Antibody Fv variants against 2-amino-3-ketobutyrate coenzyme A ligase

The starting design was an antibody Fv that could not be placed reliably on its target, bacterial 2-amino-3-ketobutyrate coenzyme A ligase. Nothing here was measured; every structure and outcome is a computed prediction.

Target sequence: MVEWLRQRSRPYLFSNSLAPAIVAASIKVLEMVEAGSELRDRLWANARQFREQMSAAGFTLAGADHAIIPVMLGDAVVAQKFARELQKEGIYVTGFFYPVVPKGQARIRTQMSAAHTPEQITRAVEAFTRIGKQLGVIA

Starting design: VH: QVQLVQSGAEVKKPGASVKVSCKASGYTFTDYYMHWVRQAPGQGLEWMGRIFPGNGFTKYAPRLQDRVTMTRDTSTSTVYMELSSLRSEDTAVYYCAREGSGYSPSYWGQGTTVTVSS VL: DVVMTQSPLSLPVTLGQPASISCKSSQSLVDEYGGNHLHWFQQRPGQSPRRLIYKVSNRASGVPDRFSGSGSGTDFTLKISRVEAEDVGVYYCMQNLQFPDTFGQGTRLEIK

Co-folded model of the target and the binder:
């Protein structure tokens, strides 16, 4: 449980801040979205944009209905390299691999926020795409 | 408050094109997908496609993808749906609808009647 | 395309009585996280469609609590616990898990 919370609390798309304060704020925003229709609509819109642009780039995504969007990479080494390359571009995500997830199901978890702008999401997708091609994850 | 106001009714001949507009207000236009859905007289709803006004990305229903084009103008907060090579079976009410929770269309325009007749 | 089949197509109901509408999909609407991508819409006479319920059971803002949704997989139900005169109209289910999005053929609810 504690390890899961630490891993979940580190990913933050487009973060320029230290992780603990940003993660706490992001968790609160997710809770408020489930209670409020306007913030909920914003979160779903941001999730749709990310999912569609990432899928168009060739990535495989898991889930369909939550602010945490796993990008499926399969190989643990690839997932670790991908997370490190994203961090060099200021995109903070966490790789998940065996034994936390089943072998062959390594992934990077991204976290959408109602505060993200379409431009921020597009820049993240561009970074994912560059790194994905570099590492041979997408064509 | 979210509002979608569509252009007025159109009468067209077979083979022509029609372009329907949907002007959005009450929210940040570039942040939400817009769907287009049509309804032939006495019939159910048919999904036509969606556009993301933030970057113009589109996805079209396969049955219509060679005839439909969706565009937007961010300076006027307006989306457009253009259907070409019109046939009598394209006679319908055309709706724009903003996407919400569940990726489902949540706010709907008033509809635009397009009649295709010789 | 996923075919959405509603029954009944016509539903006469006595005012104040319950109503139930079935929607069946030709493919499962459950994603890998257990979420079901089934939504309900109401179209009153002469009006645009209105979202009632998203993701099976979540009522949209402003929808009375006499409307409820249930089901999973391929079988879904919309219930109205006490039909009111304003509930007259056509009800549609919709799926958006499998591209392209598809609607059921509609169920016309009328007061006897």

Binder residues are labelled heavy or light, and numbering is sequential along each chain. Each trial was built on and compared with the current lead, the best design up to that point.

Trial 1. Light Tyr33→Arg put a positive charge in CDR-L1, replacing a tyrosine whose contacts were undefined. The ranking was essentially unchanged, and the starting design remained the current lead. The arginine lay against target Gly63 but also near target Arg109, where repulsion may have offset any benefit.

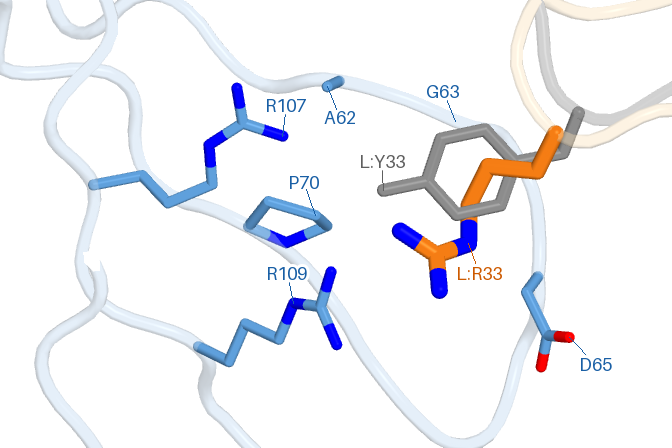
Light Tyr33→Arg, with the old side chain gray, the new one orange and target residues, including Gly63, Asp65 and Arg109, blue. In every panel, a dashed line is a polar contact in that particular model; the description keeps to bonds found in a majority of the models.

Trial 2. Heavy Tyr32→Phe removed a hydroxyl from CDR-H1, and heavy Gly102→Pro constrained the CDR-H3 backbone. Neither original residue had assignable contacts. The pair ranked lower and was dropped. The variant also lacked a dependable placement, so no contact explained the loss.

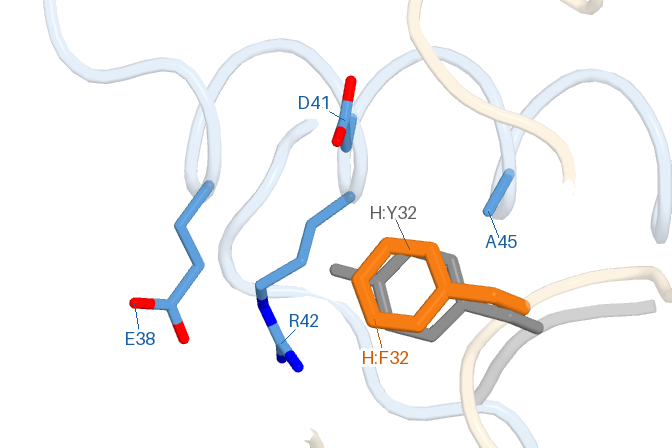
Heavy Tyr32→Phe with target Glu38, Asp41, Arg42 and Ala45.

Trial 3. Heavy Arg50→Lys in CDR-H2 was combined with heavy Gly102→Tyr, again at positions with unknown partners. Predicted affinity fell, and neither mutation was kept. Lysine preserved the charge and tyrosine added bulk, but with the binding geometry unresolved, the cause stayed open.

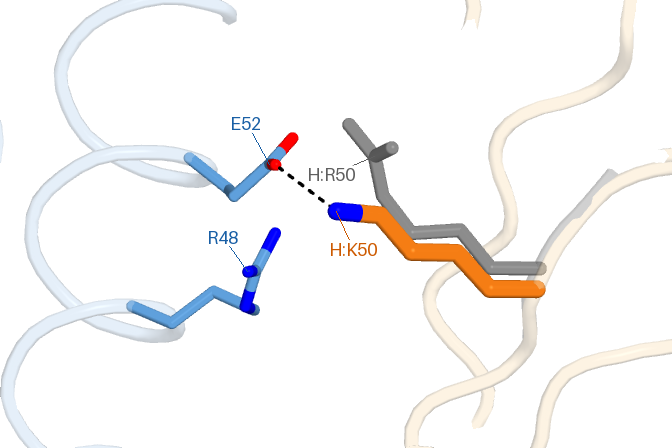
Heavy Arg50→Lys with target Arg48 and Glu52.

Trial 4. Heavy Tyr103→His in CDR-H3 and light Tyr33→Asp replaced tyrosines of undetermined contacts with smaller polar residues. The result was a large predicted gain, and this variant became the current lead. The Fv now had a defined position. Heavy His103 rested against target Trp44, Arg48 and Asp65, hydrogen bonding to the arginine and aspartate. Light Asp33 met Gly63 and His66 in a target loop and hydrogen bonded to the backbone of target Ala64. Compact polar groups probably suited this junction of helix and loop, although neither mutation was tested alone.

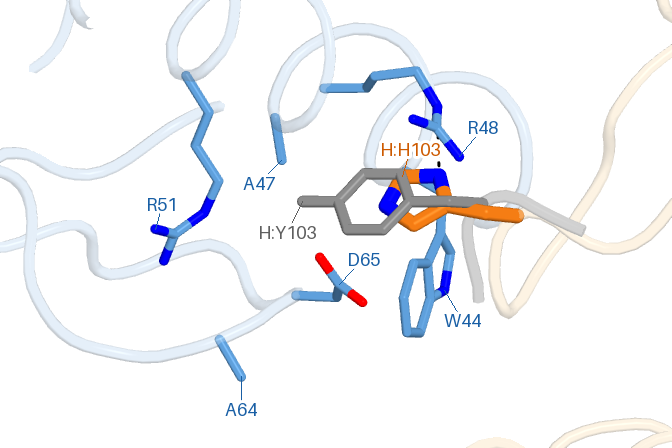
Heavy Tyr103→His with target residues including Trp44, Arg48 and Asp65.

Trial 5. Heavy Tyr32→Phe was paired with light Phe99→Glu in CDR-L3. The tyrosine had hydrogen bonded to target Glu38 and leaned on target Asp41 and Arg42, while light Phe99 had made no consistent contact. The variant ranked higher, and both mutations were carried forward. Heavy Phe32 touched the same residues without the hydrogen bond, suggesting that the hydroxyl was dispensable. Light Glu99 only grazed target Arg48, though their opposite charges may have helped. The contributions could not be separated.

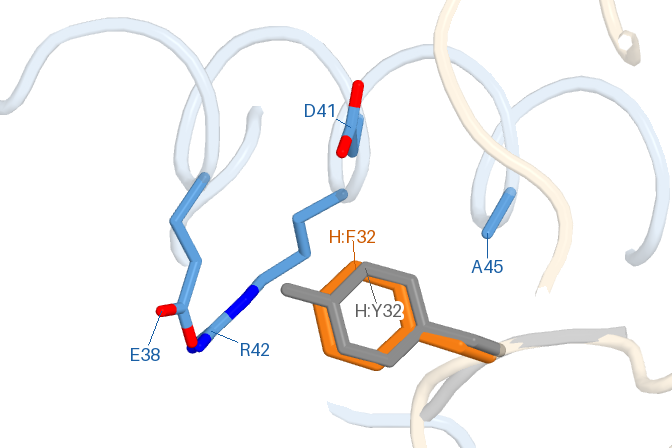
Heavy Tyr32→Phe shown beside target Glu38, Asp41, Arg42 and Ala45.

Trial 6. Heavy Gly102→Met changed a residue that brushed target Trp44, and light Asp33→Asn changed one that contacted target His66 and hydrogen bonded to the target Ala64 backbone. Predicted affinity held roughly level, so the current lead stayed. The methionine packed against Trp44, the asparagine touched Ala64 without the hydrogen bond, and heavy His103 gained contact with target Asp65. Light Asp31 no longer sat near that like charge, but light Lys55 lost its salt bridge to it, and heavy Ser101 left Trp44. These changes may have cancelled out.

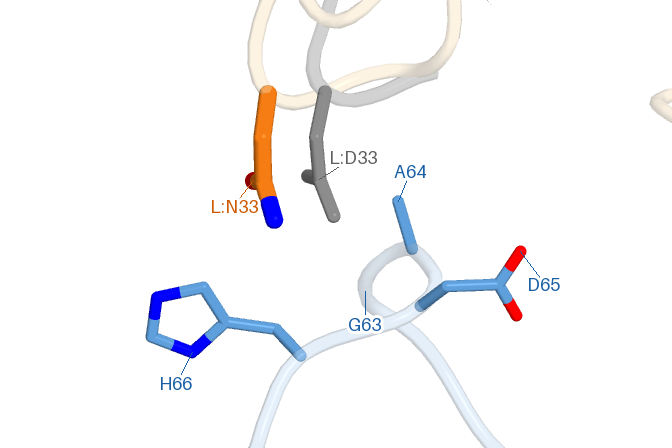
Light Asp33→Asn with target Gly63, Ala64, Asp65 and His66.

Trial 7. Heavy Arg50→Lys came with heavy Tyr107→Asn in CDR-H3. The arginine had formed a salt bridge with target Glu52 and lain against target Arg48 despite their like charges; the tyrosine had skimmed target Ser37 and Asp41. The variant ranked far lower and was discarded. It could no longer be placed with confidence. Lysine may have lacked the reach and flat hydrogen-bonding group of arginine, which would also fit trial 3, but both trials included another mutation.

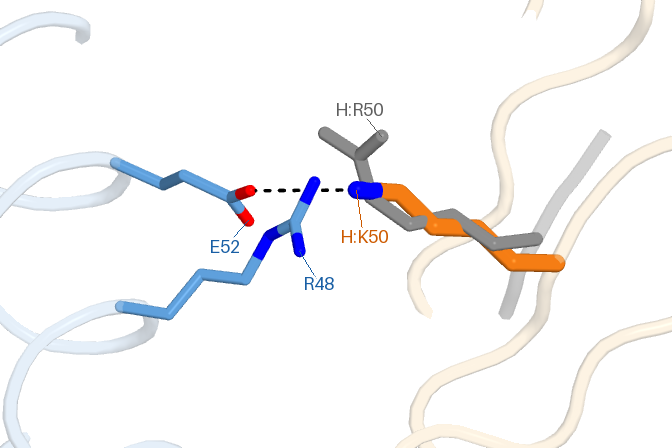
Heavy Arg50→Lys shown beside target Arg48 and Glu52.

Trial 8. Heavy Asp31→Tyr, made alone in CDR-H1, replaced a residue that formed a salt bridge with target Arg42 and touched target Pro118. The mutation was predicted to stabilize the complex and joined the current lead. Tyrosine packed against both target residues. An aromatic ring offers a broad face to arginine and proline, and this was apparently worth more than the salt bridge.

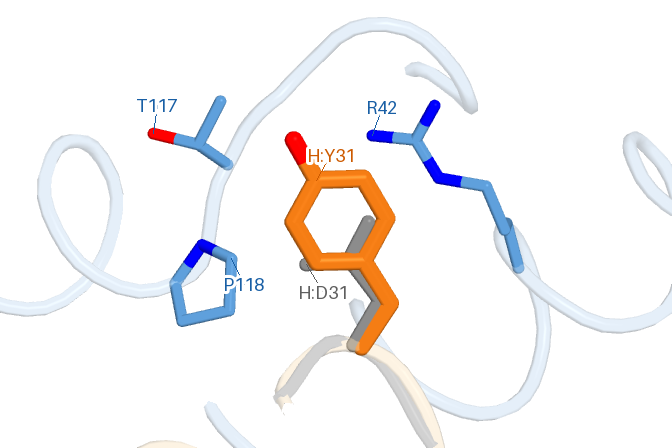
Heavy Asp31→Tyr with target Arg42, Thr117 and Pro118.

Trial 9. Heavy Phe32→Tyr restored the hydroxyl on a ring lying against target Asp41 and Arg42, while heavy Arg98→Ile replaced a CDR-H3 residue salt-bridged to that aspartate. Predicted affinity fell sharply, and the pair was rejected. Heavy Tyr32 retained the ring contacts, but isoleucine found no lasting partner, and heavy Tyr33 lost contact with target Ala45. The missing salt bridge was the likelier cause, though the hydroxyl may have contributed.

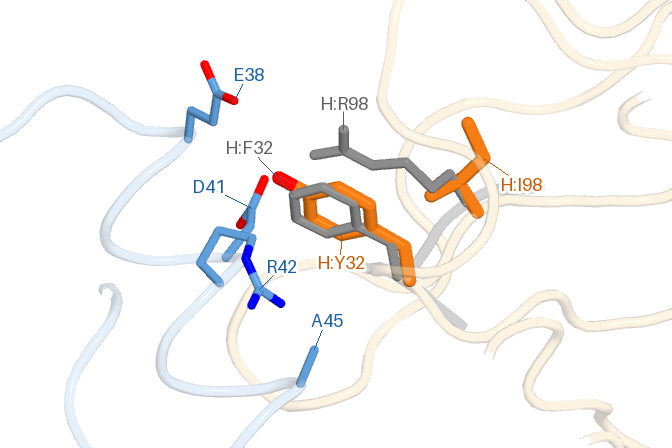
Heavy Phe32→Tyr and heavy Arg98→Ile with target Glu38, Asp41, Arg42 and Ala45.

Trial 10. Heavy Phe52→Leu altered a CDR-H2 residue that sat against target Gln49 and Pro118. This single mutation brought a large predicted loss and was not kept. Leucine reached Gln49 but not Pro118. Heavy Tyr33 lost its target Ala45 contact and its hydrogen bond to the Gln49 backbone, and light His37 lost its hydrogen bond to target Asp65. Heavy Tyr31 picked up target Thr117, while light Glu99 came near the like charge of target Glu52. Such scattered changes suggested that the ring helped seat the whole Fv.

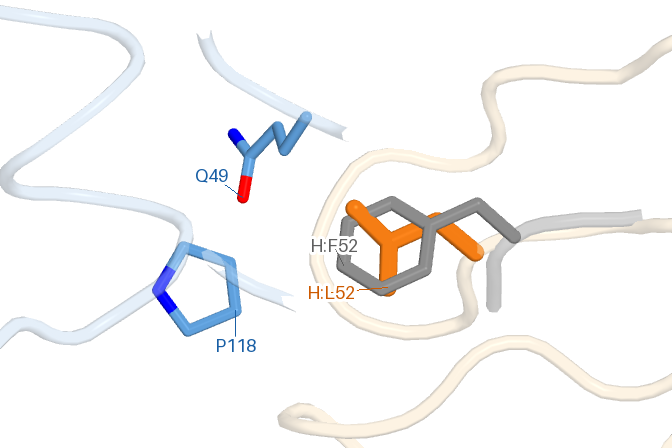
Heavy Phe52→Leu with target Gln49 and Pro118.

Trial 11. Heavy Tyr33→Arg in CDR-H1 was combined with heavy Ser101→Gln in CDR-H3. The tyrosine had covered target Ala45, Arg48 and Glu52, hydrogen bonding to Glu52 and the target Gln49 backbone. The serine had touched target Trp44 and hydrogen bonded to target Asp41 through both backbone and side chain. The design ranked far below the current lead and was set aside. No reliable pose emerged. Arginine may have repelled target Arg48, or glutamine may have been too long for the serine's place.

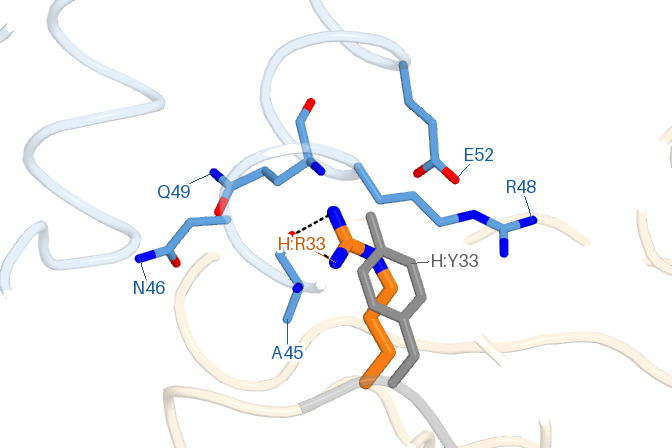
Heavy Tyr33→Arg with target residues including Ala45, Arg48, Gln49 and Glu52.

Trial 12. Heavy Phe52→Val replaced the ring beside target Gln49 and Pro118, and heavy Tyr107→Arg replaced one in marginal contact with target Asp41. Together they were predicted to destabilize the complex greatly, and neither was retained. The arginine gained a hydrogen bond to target Ser37 and a salt bridge to target Glu38, and heavy Phe32 reached target Ala45. Valine, however, made no persistent contact, heavy Tyr33 lost its links to Ala45 and Gln49, and heavy Arg50 stopped packing against target Arg48. As trial 10 suggested, removing the phenylalanine probably dominated.

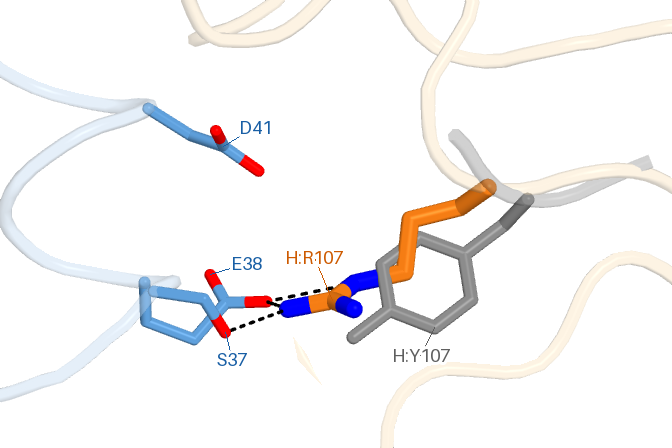
Heavy Tyr107→Arg with target Ser37, Glu38 and Asp41.

Trial 13. Heavy Tyr31→Trp enlarged the ring on target Arg42 and Pro118, while heavy Tyr33→Asn shortened the residue spanning target Ala45, Arg48, Gln49 and Glu52. A predicted loss followed, leaving the current lead in place. Tryptophan kept the same partners, but asparagine made only glancing contact with Arg48. Heavy Phe32 gained Ala45, and heavy Asn55 lost its hydrogen bond to target Gln53. Asparagine was probably too small to cover this stretch of helix.

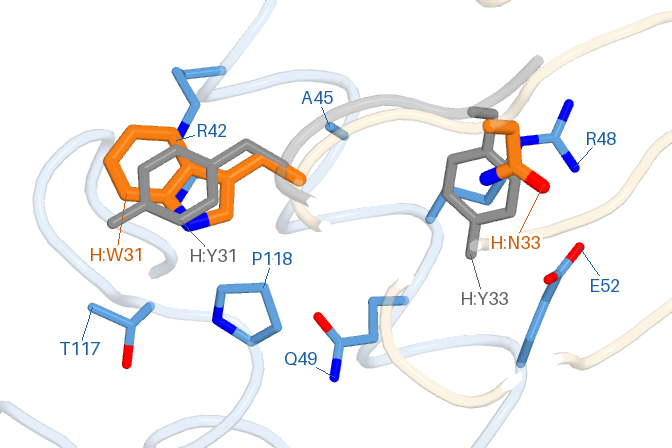
Heavy Tyr31→Trp and heavy Tyr33→Asn with target residues including Arg42, Arg48, Glu52 and Pro118.

Trial 14. Heavy Phe52→Gln made the neighbour of target Gln49 and Pro118 polar, and light Asn58→Met changed a CDR-L2 residue with no regular target contact. Predicted affinity fell steeply, and both were dropped. Neither new side chain engaged the target consistently. Heavy Phe32 gained target Ala45, but heavy Tyr33 lost Ala45 and Gln49, and heavy Asn55 lost target Gln53. The resemblance to trials 10 and 12 pointed to the missing ring.

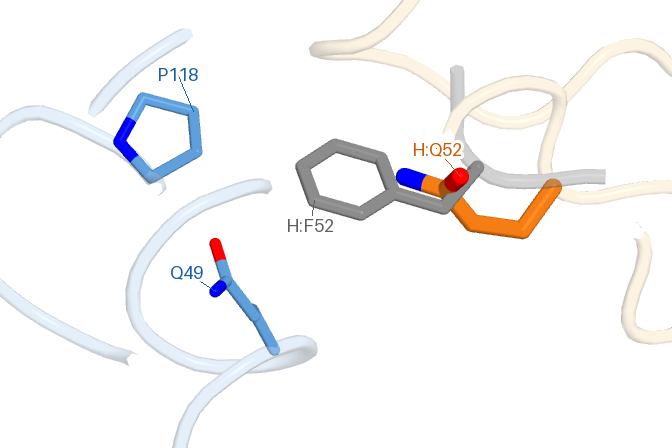
Heavy Phe52→Gln with target Gln49 and Pro118.

Trial 15. Heavy Gly100→Asp added an acidic side chain where CDR-H3 lightly touched target Asp41 and Trp44. The variant ranked much lower and was not adopted. Its position on the target became uncertain. Repulsion from Asp41, crowding or the loss of a backbone shape available to glycine could each have been responsible.

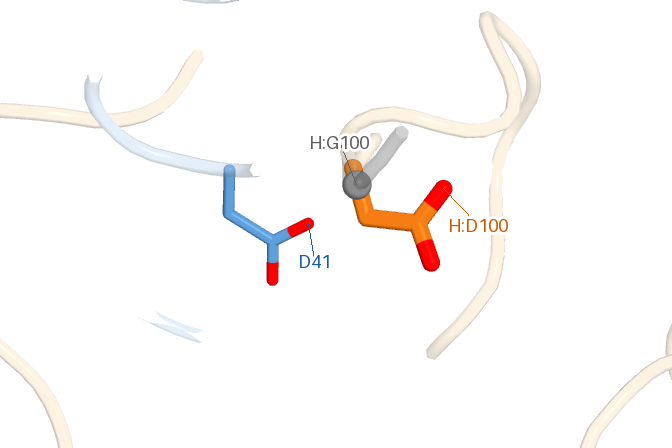
Heavy Gly100→Asp with target Asp41.

The best design overall came from trial 8. It carried heavy Asp31→Tyr, Tyr32→Phe and Tyr103→His, together with light Tyr33→Asp and Phe99→Glu. It ranked far higher than the start, and its interface was predicted with moderate confidence.

Final design: VH: QVQLVQSGAEVKKPGASVKVSCKASGYTFTYFYMHWVRQAPGQGLEWMGRIFPGNGFTKYAPRLQDRVTMTRDTSTSTVYMELSSLRSEDTAVYYCAREGSGHSPSYWGQGTTVTVSS VL: DVVMTQSPLSLPVTLGQPASISCKSSQSLVDEDGGNHLHWFQQRPGQSPRRLIYKVSNRASGVPDRFSGSGSGTDFTLKISRVEAEDVGVYYCMQNLQEPDTFGQGTRLEIK

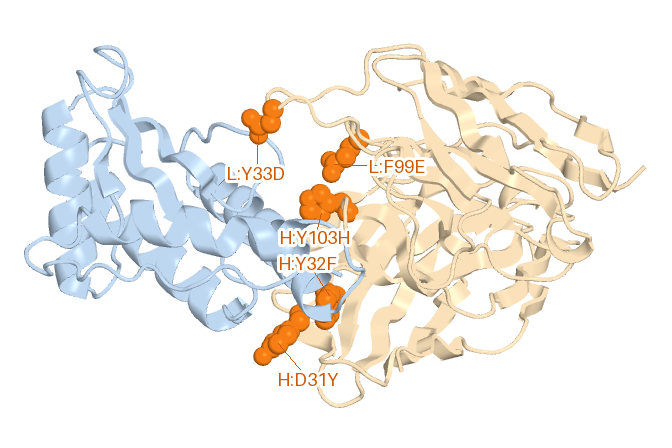
The final complex, with the target pale blue, the binder pale orange and side chains that differ from the start as orange spheres.

On the target's helical face, the predictions favored aromatic side chains: heavy Tyr31 on target Arg42 and Pro118, heavy Phe32 on target Asp41 and Arg42, heavy Tyr33 across target Ala45, Arg48 and Glu52, and heavy Phe52 on target Gln49 and Pro118. Single mutations supported this directly at heavy positions 31 and 52. Around these rings, the favored design matched charges, pairing heavy Arg98 with target Asp41, heavy Arg50 with target Glu52 and heavy Glu99 with target Arg48. Compact hydrogen-bonding residues completed the modelled site, with heavy Ser101 at target Asp41, heavy His103 at target Arg48 and light Asp33 at the target loop around Ala64, where asparagine also appeared tolerable.

The predictions argued most directly against a smaller, nonaromatic residue at heavy 52 and against aspartate in place of heavy Gly100. With less certainty, because the mutations came in pairs, they also disfavored replacing heavy Tyr33, Arg50, Arg98 or Ser101.